# Editing a minibinder against an Oenococcus oeni protein

The target was the DALR anticodon-binding domain-containing protein from Oenococcus oeni.

Target sequence, possibly a single domain: TGVTFVDEEACPIVSRLSAYPEMIKRAWQLREPSIVAKYLLSLARDFNSYYAHTKILVNNEKMQSRLSLVQGVCSVLKSGLNLLGVSAPNQM

Starting binder: MPDPRDIIRRLLRRIIRLLQELLRVMQAEALEAQAGGGSPEERRRRRRRYRRLRRRIIRELQREIRRVERDLRRLMRERA

All structures and binding effects were computed, and none was tested experimentally.

Design 1. R5A was neither favored nor disfavored by the calculation, so the starting binder remained the current lead. In binder helix 1, R5 had only grazed target Y51 and L57, and alanine still grazed Y51. The long side chain apparently contributed little.

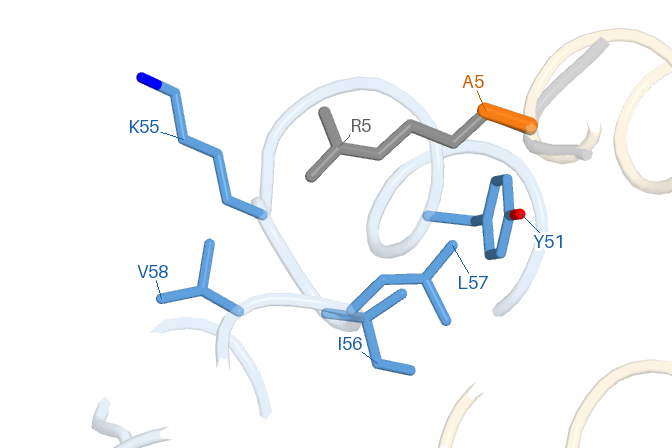
R5A near target Y51 and L57, with the old side chain gray, the new one orange and target residues blue. Each close-up shows one of several predicted models, with close polar atoms joined by dashes; some don't hold up in repeat predictions, and the text doesn't count them.

Design 2. I8V made no appreciable difference and was not kept. Both side chains at this helix 1 position rested against target Y51, suggesting that the smaller valine sufficed for that contact.

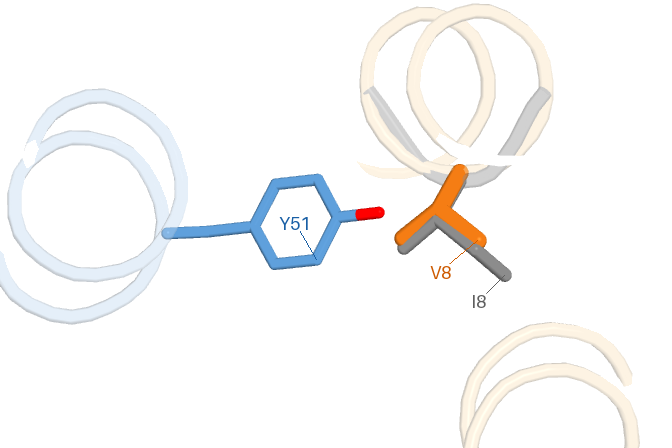
I8V beside target Y51.

Design 3. L61I was disfavored. In binder helix 2, leucine and isoleucine both lay against target L81, so the contacts did not explain the loss. Branching nearer the backbone may have suited the helix less well.

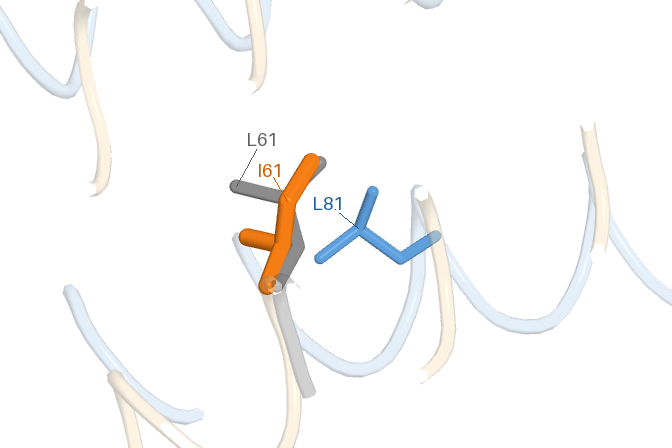
L61I beside target L81.

Design 4. E69I was strongly disfavored. The helix 2 glutamate had leaned on target C74 and formed a salt bridge with target K78. With isoleucine, which cannot pair with a charge, the binder could not be placed reliably on the target.

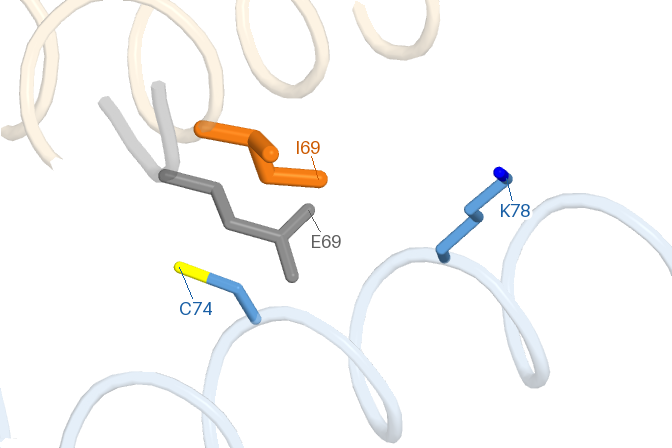
E69I with target C74 and K78.

Design 5. R51H was favored by the calculation and became the current lead. Neither residue at this helix 2 position made a lasting target contact, leaving the gain unexplained. Less charge repulsion within an arginine-rich stretch of the binder was one possibility.

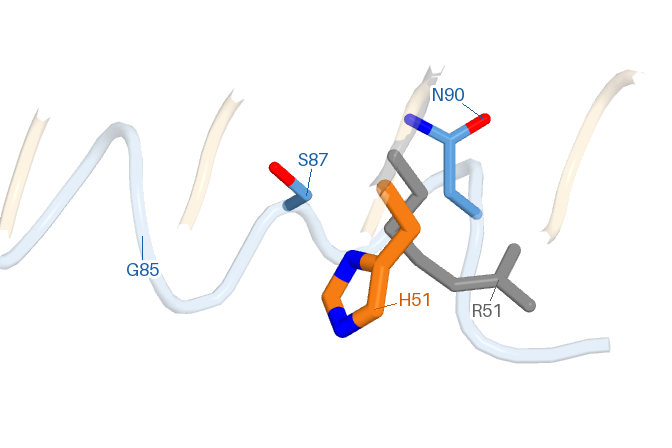
R51H with target G85, S87 and N90.

Design 6. L12F was disfavored relative to the new lead. In helix 1, leucine had nestled against target F47, N48 and Y51, whereas phenylalanine met F47, V73 and L77. Binder M76 also lost target R66, and binder R79 lost its backbone hydrogen bond to target N59. The larger ring may have shifted how the end of helix 2 sat.

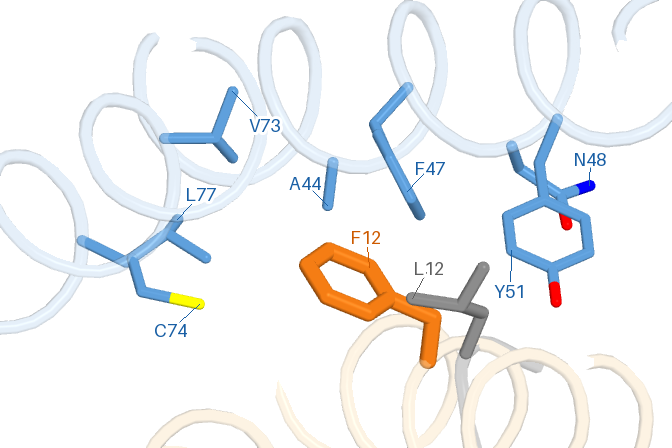
L12F among target F47, N48, Y51, V73 and L77.

Design 7. I15L+I58L was strongly disfavored. Binder I15 in helix 1 had skimmed target A44, while I58 in helix 2 had covered the hydrophobic target residues L81 and L84. No dependable bound arrangement emerged afterward. Since both edits preserved hydrophobicity, shape probably mattered, though neither could be blamed individually.

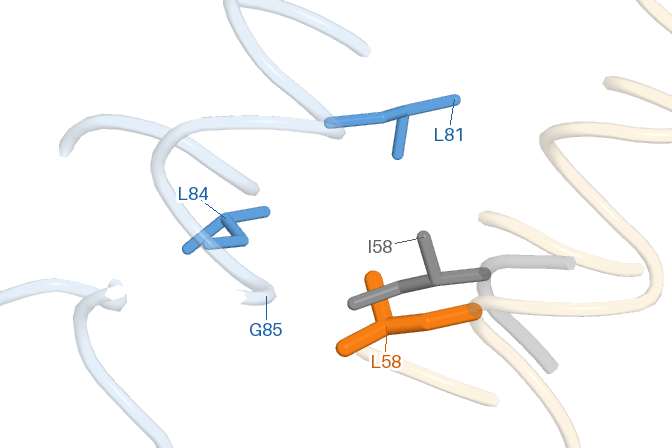
I58L with target L81, L84 and G85.

Design 8. R54Q+L61V, both in helix 2, was also heavily disfavored. Binder position 54 traded faint contacts with target L84 and S87 for one with A88, and V61 still met target L81. Binder R48 and R55 gained contacts among target A88, N90 and Q91, while binder M76 lost target R66. Valine branches like the isoleucine of design 3 and may have shared its drawback, but its effect was not isolated.

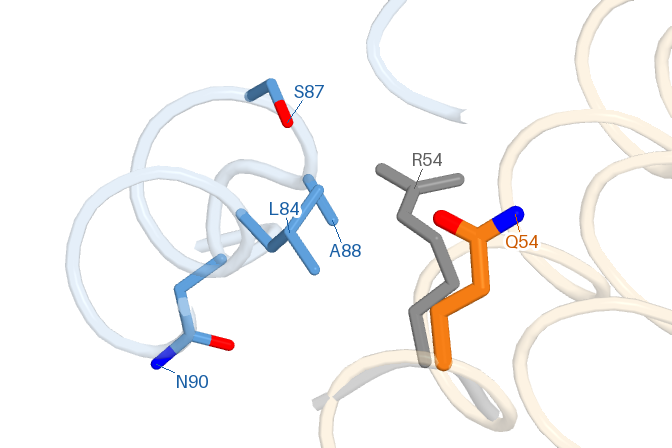
R54Q near target L84, S87 and A88.

Design 9. M76E was disfavored by a wide margin. Late in helix 2, methionine had lain against target I56, R66 and L67; with glutamate, the binder's placement became uncertain. Despite the nearby arginine, this largely nonpolar patch probably accommodated a charge poorly.

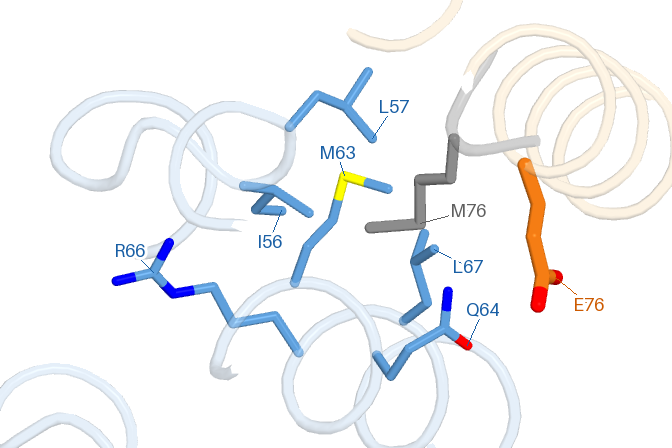
M76E with target I56, R66 and L67.

Design 10. P4T+E69Q+A80T was strongly disfavored. The threonines, near opposite ends of the binder, gave up marginal contacts with target Y51 (position 4) and N59 and M63 (position 80). Binder Q69 kept target C74 but replaced the salt bridge to K78 with a hydrogen bond. Binder R79 switched its hydrogen bond from target N59 to the L57 backbone, and binder M76 lost target R66. The missing negative charge was a plausible cause, although the threonines could have contributed.

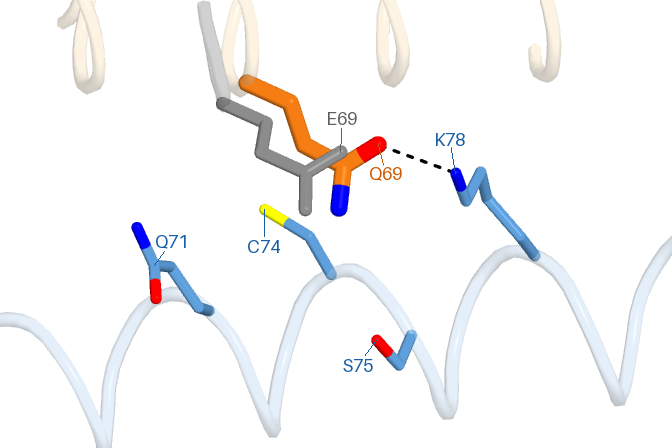
E69Q beside target C74 and K78.

Design 11. With E69K, the calculation strongly disfavored the design. Lysine still touched target C74 but brought a positive charge close to target K78. Alongside the nonpolar and neutral replacements, this reversal suggested that binder position 69 needed a negative charge.

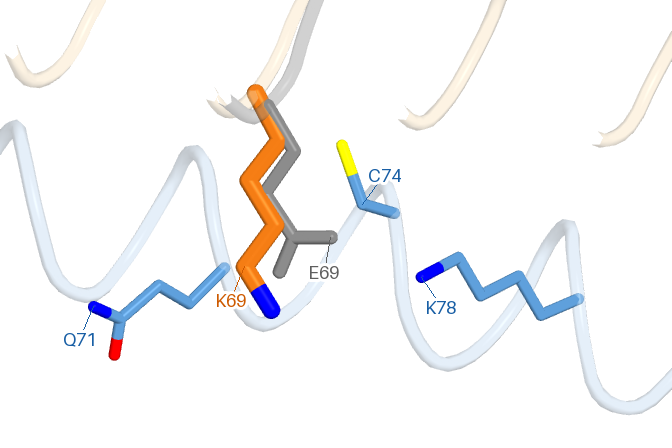
E69K with target Q71, C74 and K78.

Design 12. L22Q was disfavored. The helix 1 leucine had only brushed target L81 and L84, and glutamine held no stable contact, although binder R5 gained a backbone hydrogen bond to target Y51. A polar group may have been costly at the edge of this hydrophobic patch or between the binder's helices.

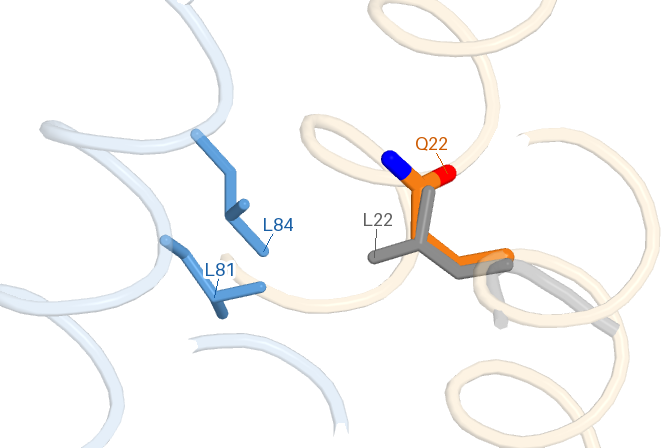
L22Q near target L81 and L84.

Design 13. R79D was disfavored, leaving the R51H design as the current lead. At the end of helix 2, arginine had rested on target L57 and made a backbone hydrogen bond to N59. Aspartate scarcely reached L57, and binder M76 exchanged target R66 for L57. A short, charged side chain was probably a poor partner for that leucine.

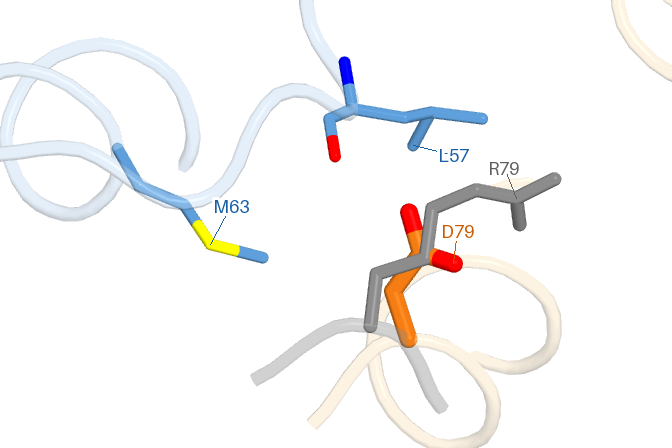
R79D near target L57 and M63.

Design 14. L12F+L75A+R79A was favored, and all three edits joined R51H in the current lead. Binder F12 again left target N48 and Y51 for V73 and L77 while keeping F47, and this time also reached A44. In helix 2, A75 retained the contact with target L57, and A79 met target M63 in place of L57 and N59. Binder R5 gained a backbone hydrogen bond to target Y51, binder R54 bonded to the target L84 backbone, and binder V68 reached target C74, while binder M76 lost target R66. Because L12F alone had been disfavored, the smaller residues may have let the binder settle around the ring, though the alanines were never tried without it.

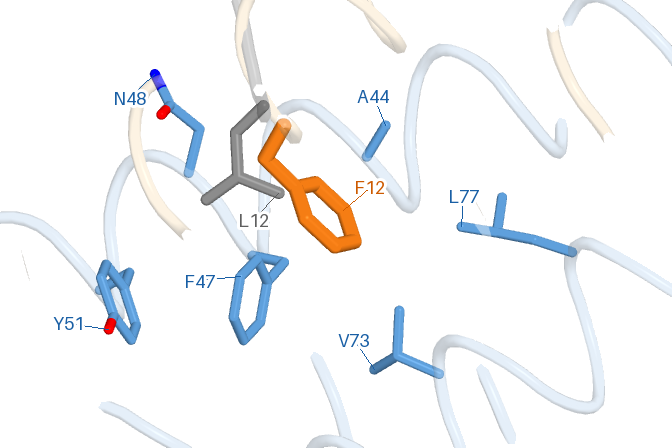
L12F among target A44, F47, V73 and L77.

Design 15. R54L+Q62L was disfavored against that lead. These helix 2 residues had formed hydrogen bonds to the target L84 backbone and target N82, respectively, which leucine side chains cannot make. Binder L54 lost steady contact, L62 lay against target K78 and L81, and binder H51 picked up target A88. The added packing apparently did not repay the lost polar contacts.

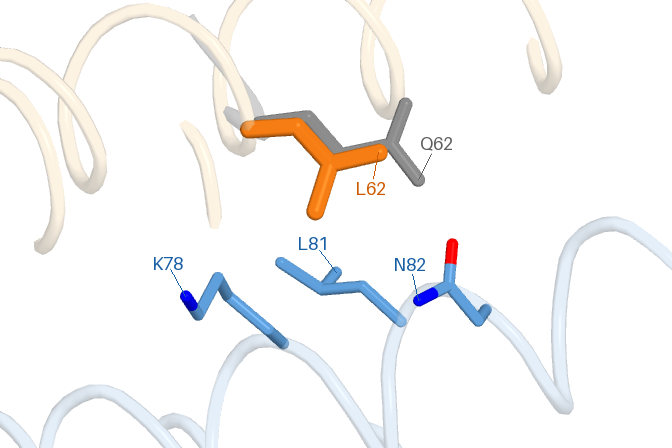
Q62L with target K78, L81 and N82.

Design 16. F12V+L72Q+A79M proved strongly disfavored. Binder V12 touched target F47 and N48 but no longer reached A44, V73 or L77. In helix 2, Q72 stayed against target L67 and V70 and added a hydrogen bond to Y51, while binder M79 spread across target L57, N59 and M63. The hydrogen bonds from binder R5 and R54 disappeared. An underfilled pocket, a polar group on a nonpolar surface and renewed bulk at the helix end were all possible causes.

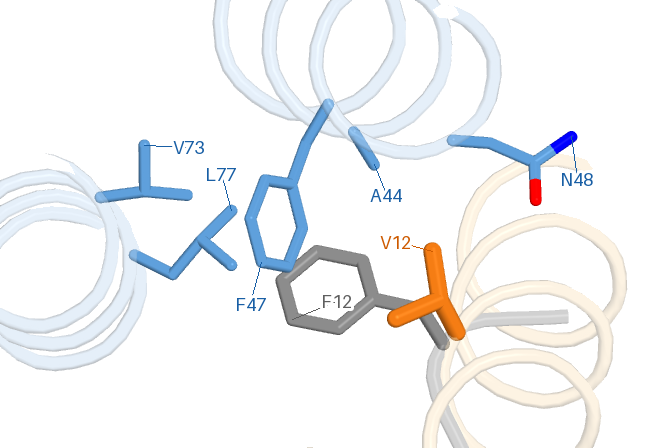
F12V among target A44, F47, N48, V73 and L77.

Design 17. E29H+R54K was favored by the calculation and carried forward. Binder position 29, in helix 1, had no persistent target contact before or after, and K54 preserved arginine's hydrogen bond to the target L84 backbone. These contacts did not explain the gain, and neither edit could be credited alone.

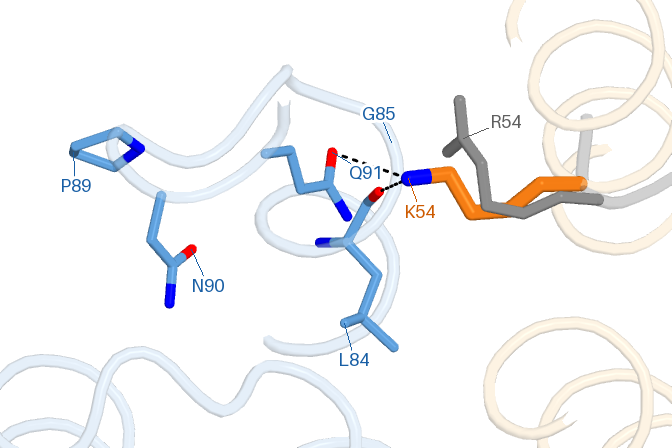
R54K near target L84 and G85.

The best design overall was design 17, carrying L12F+E29H+R51H+R54K+L75A+R79A. It was strongly favored over the starting binder, and its interface was predicted with confidence.

Final binder: MPDPRDIIRRLFRRIIRLLQELLRVMQAHALEAQAGGGSPEERRRRRRRYHRLKRRIIRELQREIRRVERDLRRAMREAA

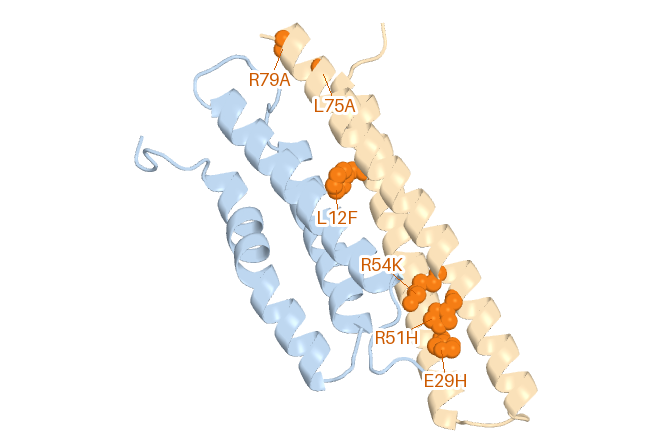
The final complex, with the target pale blue, the binder pale orange and side chains that differ from the start as orange spheres.

Against this target, the predictions favored a hydrophobic face across two helices, supported by specific polar contacts. The clearest preference was for glutamate at binder position 69, opposite target K78. Nonpolar packing came from binder I58 and L61 on target L81, binder I65 on target C74 and L77, and binder L72 and M76 around target L67. Phenylalanine at binder position 12 reached target A44, F47, V73 and L77, but was favored only alongside alanines at 75 and 79. Hydrogen-bonding side chains appeared useful at binder positions 54 and 62, facing the target L84 backbone and N82, although that evidence came from combined edits. Binder I16, L19, L23 and M26 also lined the interface but were never varied, while positions 5 and 8 tolerated smaller residues.

The calculations argued against removing or reversing the charge at binder position 69, placing acidic residues at 76 or 79, or putting glutamine at 22. They also cautioned against treating hydrophobic residues as interchangeable, most directly at position 61, where leucine was preferred to isoleucine.